Interviewer: The target is a protein adenylyltransferase from Oscillospiraceae: MFSKYDVYTTVQSMYCYPDTDVLINKLNIHDKAELKQAEEEFTAVKQMALLQEPIKGRFTKTHLFRIHRFLFEDVYPFAGHIRKEQIRKGDTMFYPPDLIDRELERVFKTIHSKKLLAEQDKEKQIQNLSQTMAELNIIHPFRDGKVTLRYQQNVA

The starting minibinder is: MFLKLSPDDRLEILRRARRRQKENGDDSPIELVFLNENGEPVRIEIDGDDSSDDEEIREFLSRIL

Folding the sequences together gives this model.
């Protein structure tokens, strides 16, 4: 199982069990592969629940947090909360924690100013949503648990 | 965008997002995880330039939308 994120080169992550790269979790799982499988099973069940009863909300950062909390609250104590730790994957440095809130506000403000919810041209809809998804992914507001696709599904 | 976008449209959004991420130096993949008929998780990784999984991804998107 690959490490999903590099947090630091010399310091223990605040989100992991001591001397490990296993995320602290509510299932008390200390094996990385076992945790990954459990996470996928729990979130897949939660995703199916969202299809039946979407979490209502505006296209906002708060709505994103509620979706992440719903999907991951049974697995991670940090569900629905912006990470407090710098992370990266390979050469990709995600946003500094202190800037996440501001950058999320900017992304959602752009969605409104570009009128994504009212756009009638299919090609432009596709372009705008793909750009928004990529921007949310590089901000990467949570320590783990990608919600971008599931956020798209929920607001549909 | 939402109800009027087909599975093909949604797949195109995912592939363009992955290509945009690569342009921005973002190496993280876009992953889809769903439960199959046996309740087992199946993982599909989206690549902006590799269409070999398109039919399976389209089928998945049609089920969840």
């Amino acid at each position: 199982m690959f490490s999903k994120y590099d947090v630091y080169t010399t310091v223990q992550s605040m989100y992991c069990y001591p001397d490990t790269d296993v995320l602290i979790n509510k299932l008390n799982i200390h094996d990385k592969a076992e945790l990954k499988q459990a996470e996928e099973e729990f979130t897949a069940v939660k995703q199916m629940a969202l299809l039946q009863e979407p979490i209502k909300g505006r296209f906002t950062k708060t709505h994103l947090f509620r979706i992440h909390r719903f999907l991951f609250e049974d697995v991670y104590p940090f569900a629905g909360h912006i990470r407090k730790e710098q992370i990266r994957k390979g050469d990709t440095m995600f946003y500094p924690p202190d800037l996440i809130d501001r950058e999320l506000e900017r992304v959602f403000k752009t969605i409104h100013s570009k009128k994504l919810l009212a756009e009638q041209d299919k090609e432009k809809q596709i372009q705008n949503l793909s750009q928004t998804m990529a921007e949310l992914n590089i901000i990467h507001p949570f320590r783990d648990g990608k919600v971008t696709l599931r956020y798209q599904q929920n607001v549909a | 965008m939402f109800l009027k976008l087909s599975p093909d449209d949604r797949l195109e959004i995912l592939r363009r997002a992955r290509r945009r991420q690569k342009e921005n130096g973002d190496d993280s993949p876009i992953e889809l995880v769903f439960l199959n008929e046996n309740g087992e998780p199946v993982r599909i990784e989206i690549d902006g330039d590799d269409s070999s999984d398109d039919e399976e991804i389209r089928e998945f998107l049609s089920r969840i939308l």

Designer: Every structure and effect on binding here is computed by a predictive model, not measured.

Interviewer: Take D9E+F34M. Binder D9 forms a salt bridge with target K122 and touches I126; F34 has no steady contact. Is this a stronger or weaker binder than the start, our reference?

Designer: Weaker, by prediction, so the reference stays. E9 keeps both partners and M34 grazes target A44 and Q47. Elsewhere, binder D27 nears the like-charged target D91, and binder F2 loses A156. Neither change can be blamed alone.

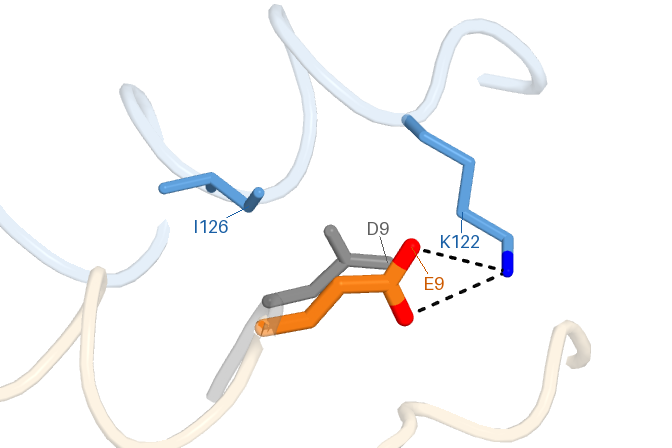
D9E beside target K122 and I126, with the old side chain gray, the new one orange and target residues blue. Dashes in these pictures mark polar contacts in a single prediction; the description keeps to bonds found in a majority of the models.

Interviewer: In L5E+R43D, binder L5 grazes target K122 and L129, while R43 lies against the like-charged target K36. Enhancing, neutral or detrimental?

Designer: Strongly detrimental to predicted affinity, with no reliable pose. An acid might seem to suit K36, but target E40 is nearby too, and E5 puts charge where leucine met a hydrophobic residue.

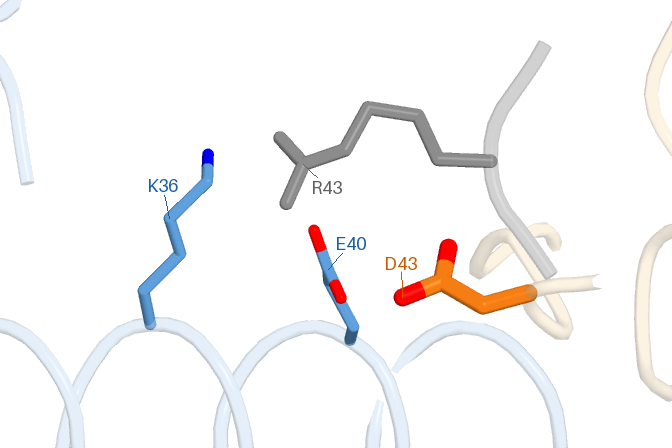
R43D with target K36 and E40, the variant overlaid on the earlier pose.

Interviewer: What do you expect from F2Y+R16K? Binder F2 rests on target L117, V155 and A156; R16 pairs with E123 and touches I126.

Designer: Binding is likely comparable, so the reference stands. Y2 keeps only L117, and K16 keeps I126 without the salt bridge, suggesting that bridge is dispensable.

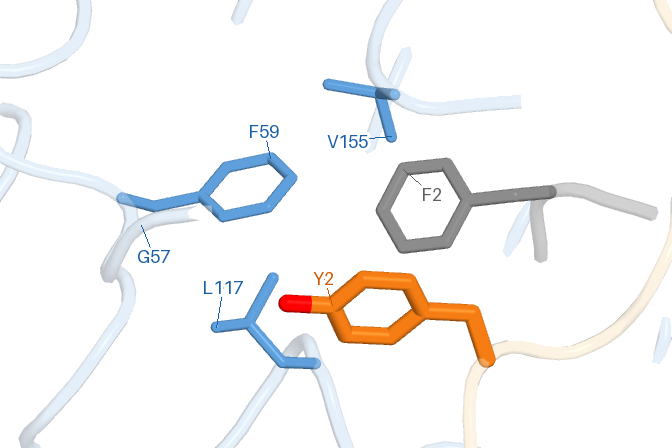
F2Y near target L117 and V155, the old binder overlaid on the new pose.

Interviewer: D9E+I30R revisits the binder's bridge to K122 and replaces a strand residue that brushes target M133, N137 and K146. Stronger or weaker?

Designer: Predicted to be much weaker, with no dependable pose. E9 allowed a pose earlier, so I suspect R30, a positive charge near K146, though it isn't tested alone.

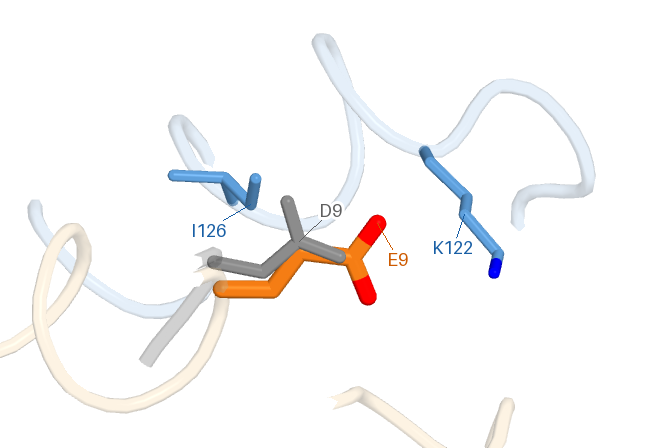
D9E with target K122 and I126.

Interviewer: How would you classify K4F+D26N+I30T? Binder K4 has no lasting contact, D26 lies on target T92 and I138, and I30 makes those same light contacts.

Designer: As very detrimental in the model, which cannot place the binder confidently. Both substitutions at 30 are more polar than isoleucine, so its hydrophobic bulk may matter, but other changes accompany each.

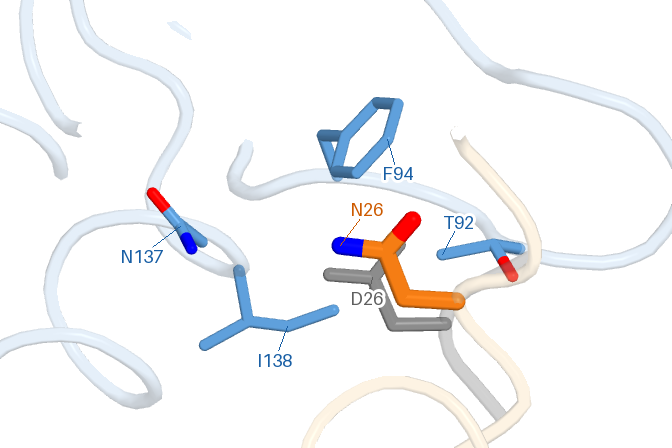
D26N near target T92, F94 and I138.

Interviewer: And the outlook for F2I+I13M? Binder F2 covers the target's L117 patch, and I13, in the first helix, meets I126, L129 and S130.

Designer: Predicted binding is about level, and neither change is kept. I2 only skims the patch, while M13 holds L129 and S130. Binder L3 gains target Q120, and binder Q21 loses its hydrogen bond to N137. Staying hydrophobic may be enough here.

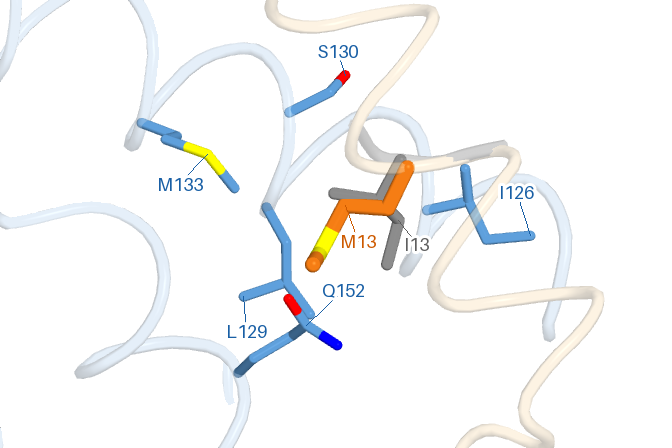
I13M among target I126, L129 and S130.

Interviewer: In M1W+D26Q+E31W, binder M1 has no regular partner, D26 touches target T92 and I138, and E31 grazes target K4 and K36. Does it bind more tightly or less?

Designer: Far less tightly, the model predicts, and no convincing pose emerges. The bulky tryptophans may be hard to accommodate, but no contacts are available to show that.

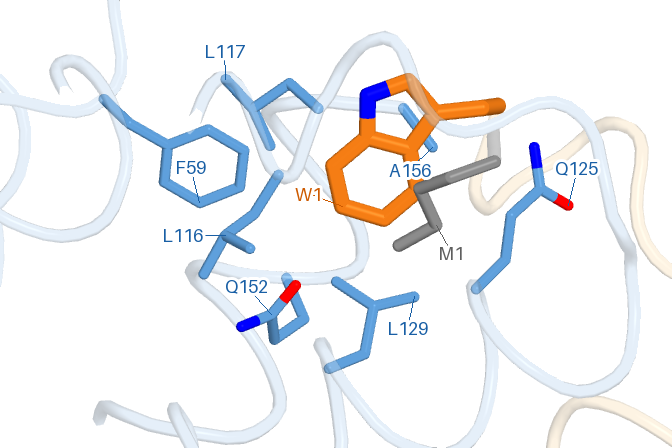
M1W near target L117, L129 and A156.

Interviewer: R16H+R20K+Q21L alters the binder's first helix. R16 bridges to target E123, R20 touches Q131 and A134, and Q21 hydrogen-bonds to N137. Which way does affinity go?

Designer: Sharply down in the prediction, without a trustworthy pose. Leucine's side chain cannot make that hydrogen bond, but F2I+I13M lost it harmlessly, so it is unlikely to be the whole explanation.

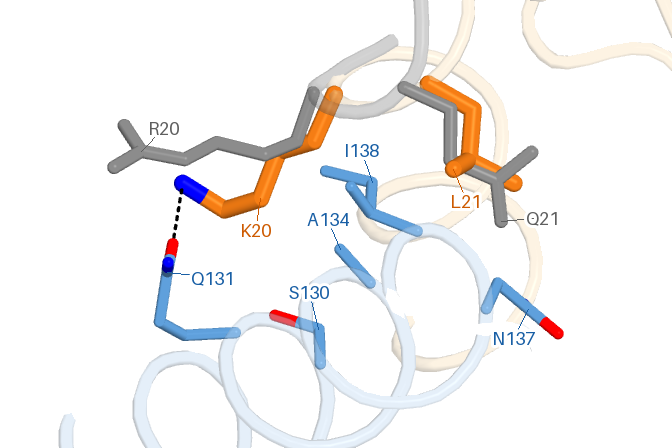
R20K and Q21L facing target Q131, A134 and N137.

Interviewer: What is expected of E31Q+L35F? Binder E31 lightly touches target K4 and K36, and L35 sits on A44.

Designer: Binding is likely badly impaired, and the pose is uncertain. Removing an acid near lysines could hurt, as could crowding the target helix with a ring.

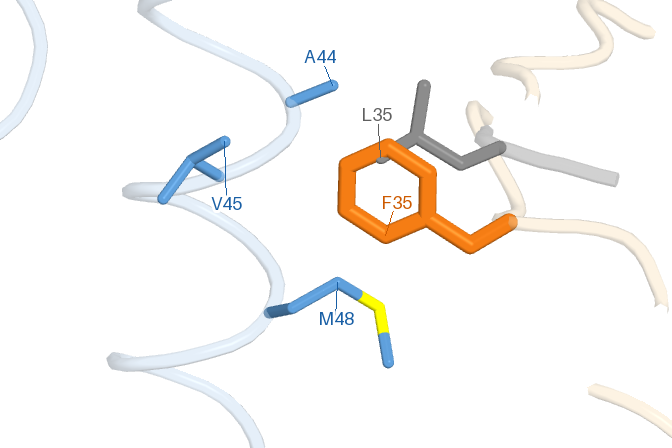
L35F beside target A44 and M48.

Interviewer: Next is I13L+V33A. Binder I13 contacts target I126, L129 and S130, and V33 contacts E40. Stronger or weaker?

Designer: Weaker, as modelled, with no settled pose, so the start remains the reference. Leucine branches differently and alanine is smaller; either could loosen the fit.

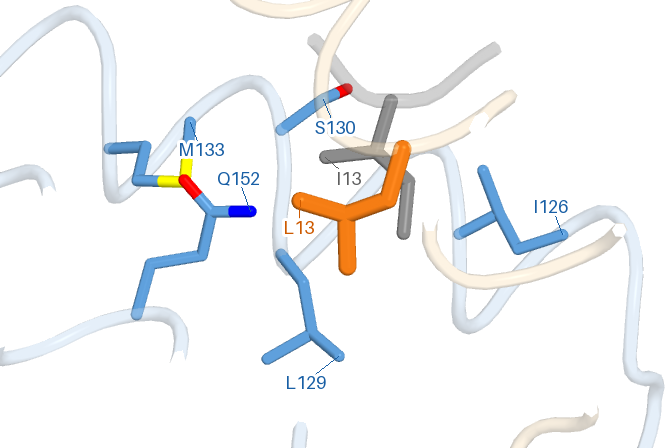
I13L near target I126, L129 and S130.

Interviewer: D26F+V33D changes the binder's loop residue on target T92 and I138, and its strand residue against E40. Enhancing, neutral or detrimental?

Designer: Enhancing, by prediction, and it becomes the reference. The pose shifts. F26 keeps both partners and adds target F94, plausibly because a ring suits this largely hydrophobic patch. D33 forms salt bridges with target K4 and K36 and touches K146, perhaps offsetting its closeness to E40. The changes share the credit.

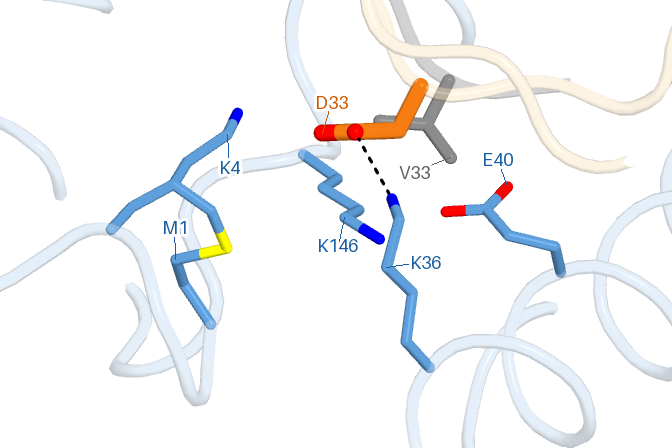
V33D among target K4, K36, E40 and K146, the old binder overlaid on the new pose.

Interviewer: What about L5F+E45K? Binder L5 just reaches target K122, Q125 and L129, and E45 has no steady contact.

Designer: Binding is likely improved, and both changes carry forward. The pose moves again, with F5 lying against target Q125, I126 and L129, and binder F2 reaching M133. The larger ring probably fills space that leucine left open. K45 still has no partner, though an indirect effect is possible.

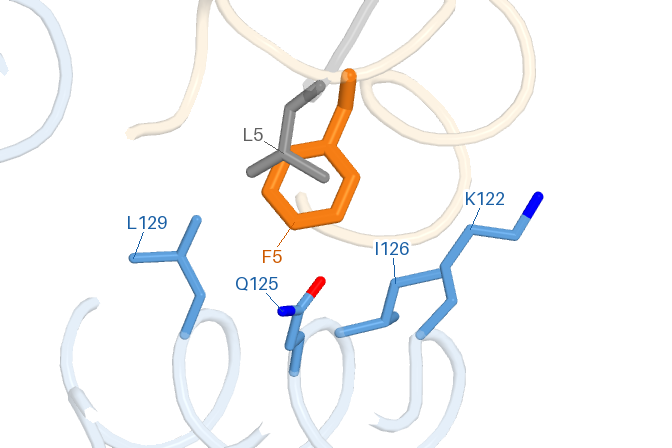
L5F against target Q125, I126 and L129.

Interviewer: In E12R+R16L+L35V, binder E12 brushes target I126, R16 bridges to E123, and L35 now meets A44, Q47 and M48. Stronger or weaker?

Designer: Neither: it is predicted on par with the reference, which stays. R12 takes over the bridge to E123, L16 settles on Q127 and S130, and V35 keeps leucine's partners. It looks like an even trade.

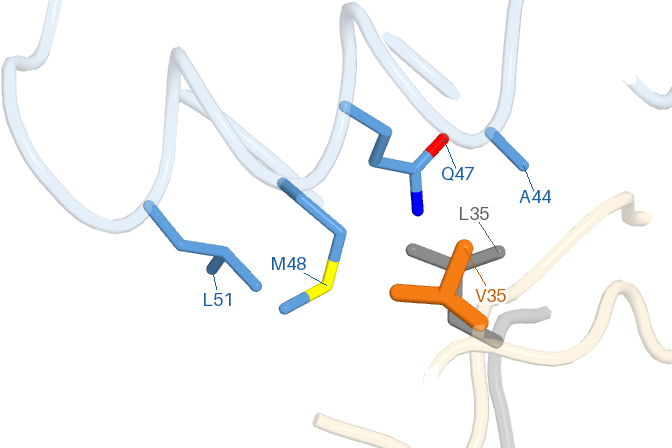
L35V with target A44, Q47 and M48.

Interviewer: How does N24R+L35V classify? Binder N24 grazes target I138, and L35 has the same contacts as before.

Designer: Neutral for predicted affinity, so it isn't adopted. R24 touches I138, hydrogen-bonds to target Y95 and pairs with E135, while V35 again keeps its partners. New polar contacts may only repay the cost of shedding water.

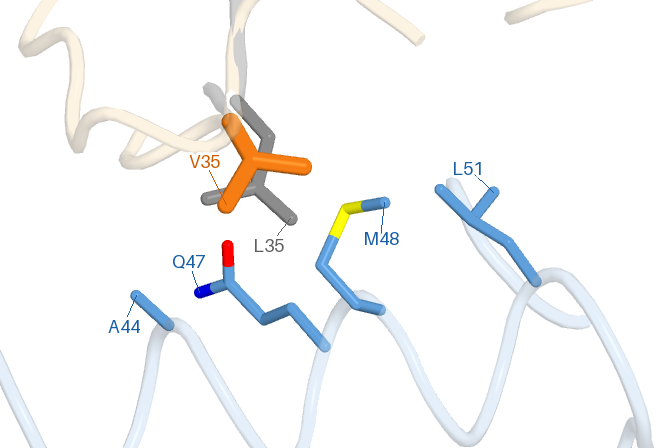
L35V facing target A44, Q47 and M48.

Interviewer: What is the forecast for I13M+R43Q? Binder I13 now touches target I126, L129, S130 and M133. R43 touches the target's M1, near the like-charged K4 and K146.

Designer: Binding is likely much impaired. The pose shifts, M13 keeps only I126 and L129, and Q43 loses contact. Methionine was tolerated earlier, so either this pose is more demanding at 13 or R43 contributes despite its charge.

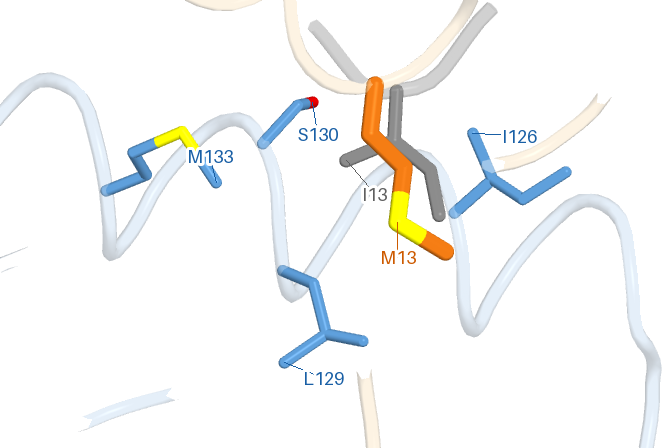
I13M with target I126, L129, S130 and M133.

Interviewer: In N24Y+D33Y, binder N24 skims target I138, and D33 now bridges to K146. Is that a stronger or weaker binder?

Designer: Much weaker, the model suggests. Y24 rests on I138, and Y33 touches target E40, K146 and R150, hydrogen-bonding to K146. But the salt bridge goes, as does one between binder E31 and target K89. Charge may matter more than bulk on this basic surface.

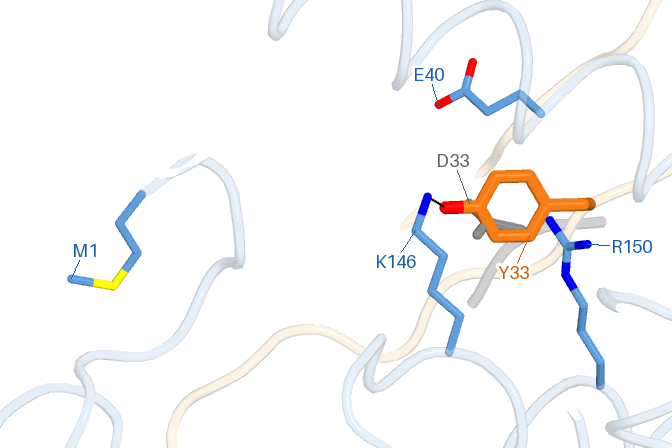
D33Y among target E40, K146 and R150.

Interviewer: Classify D9E+R16L+S28L. Binder D9 meets target K122 and I126, R16 meets E123 and I126, and S28 brushes K89.

Designer: Enhancing in the prediction, giving a new reference with all these changes. E9 keeps its bridge, L16 moves onto Q127 and S130, and L28 covers target T92, F94 and I138. Since D9E and R16L appeared earlier in designs with no gain, the hydrophobic packing of L28 is the likeliest cause, though it isn't isolated.

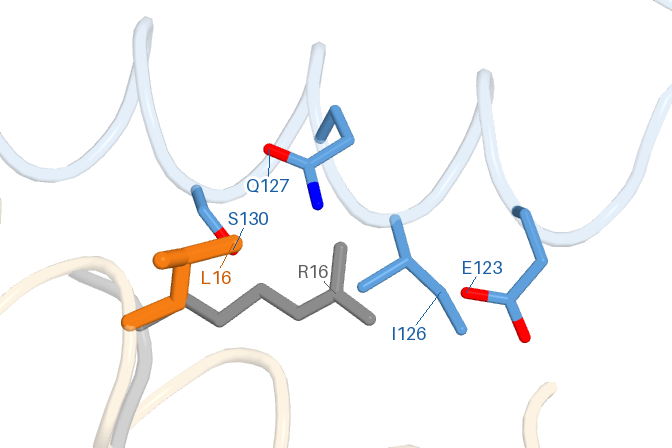
R16L near target E123, Q127 and S130.

Interviewer: What do you expect of F2V+F5Q+E31V? Binder F2 lies on target L129, M133 and Q153, F5 on K122, Q125 and I126, and E31 grazes K89.

Designer: A large predicted loss, so the reference holds. V2 and V31 make no steady contact, and Q5 touches only L129. Removing both rings probably uncovers the hydrophobic face of the target helix.

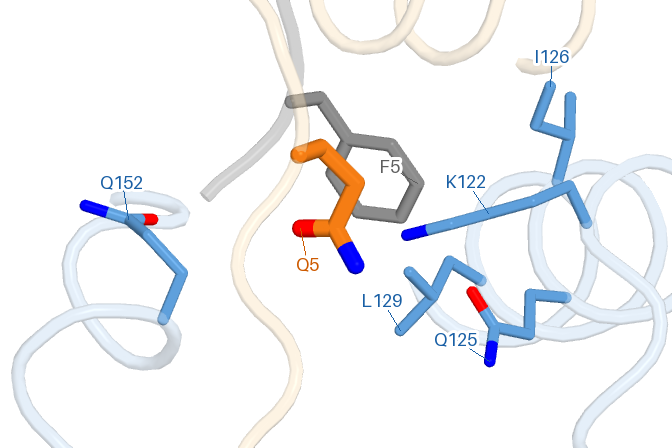
F5Q near target Q125, I126 and L129.

Interviewer: In E9D+L28D+L32P, binder E9 bridges to target K122, L28 covers T92, F94 and I138, and L32 grazes L149. Stronger or weaker?

Designer: Far weaker by prediction, in a shifted pose. D9 keeps the bridge, but D28 and P32 lose contact, and binder P29 loses its backbone hydrogen bond to target N137. An acid likely suits the F94 patch poorly, and proline may distort the strand.

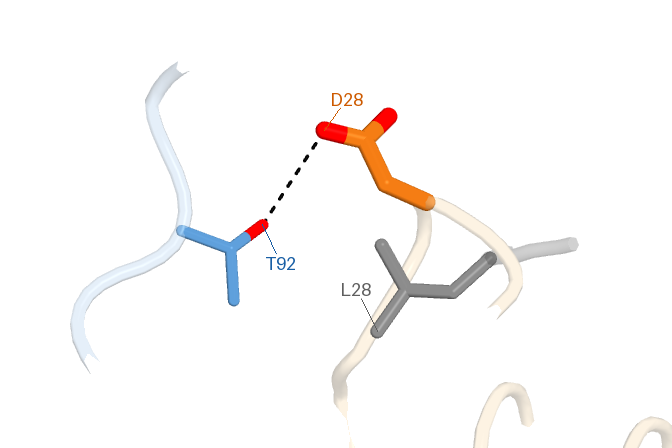
L28D near target T92, the old binder overlaid on the new pose.

Interviewer: Which design is best overall?

Designer: The one carrying L5F+D9E+R16L+D26F+S28L+V33D+E45K, predicted to bind far better than the start, with a confidently modelled interface: MFLKFSPDERLEILRLARRRQKENGFDLPIELDFLNENGEPVRIKIDGDDSSDDEEIREFLSRIL

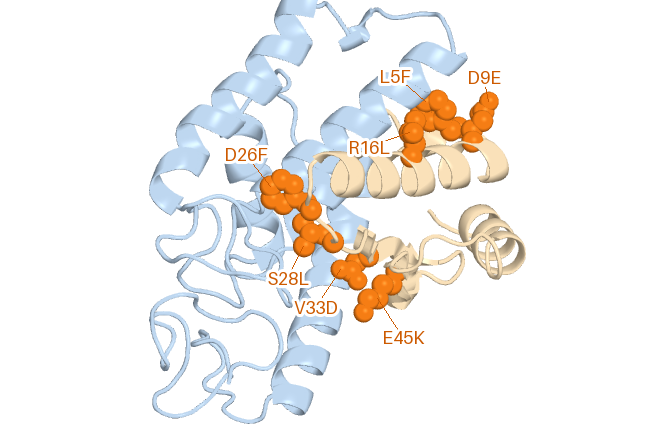
The final complex, target pale blue and binder pale orange, with side chains that differ from the start as orange spheres.

Interviewer: So what does this target want from a binder?

Designer: The predictions favor hydrophobic cover in two main places. Binder F2, F5 and I13 line the target helix bearing I126, L129 and M133, while F26 and L28 cover the patch around T92, F94 and I138. On the binder's strand, leucine or valine at 35 suits target A44, Q47 and M48.

They also favor an acid at binder position 9 for target K122, aspartate at 33 beside K146, and keeping Q21 and P29, which hydrogen-bond to N137. A salt bridge to target E123 appears optional.

The changes to avoid, each seen only in combination, are stripping the rings from both 2 and 5, an acid at 28, polar residues at 30, proline at 32 and aromatic bulk at 33 or 35. Replacing E31 or R43 also consistently accompanies weaker predicted binding.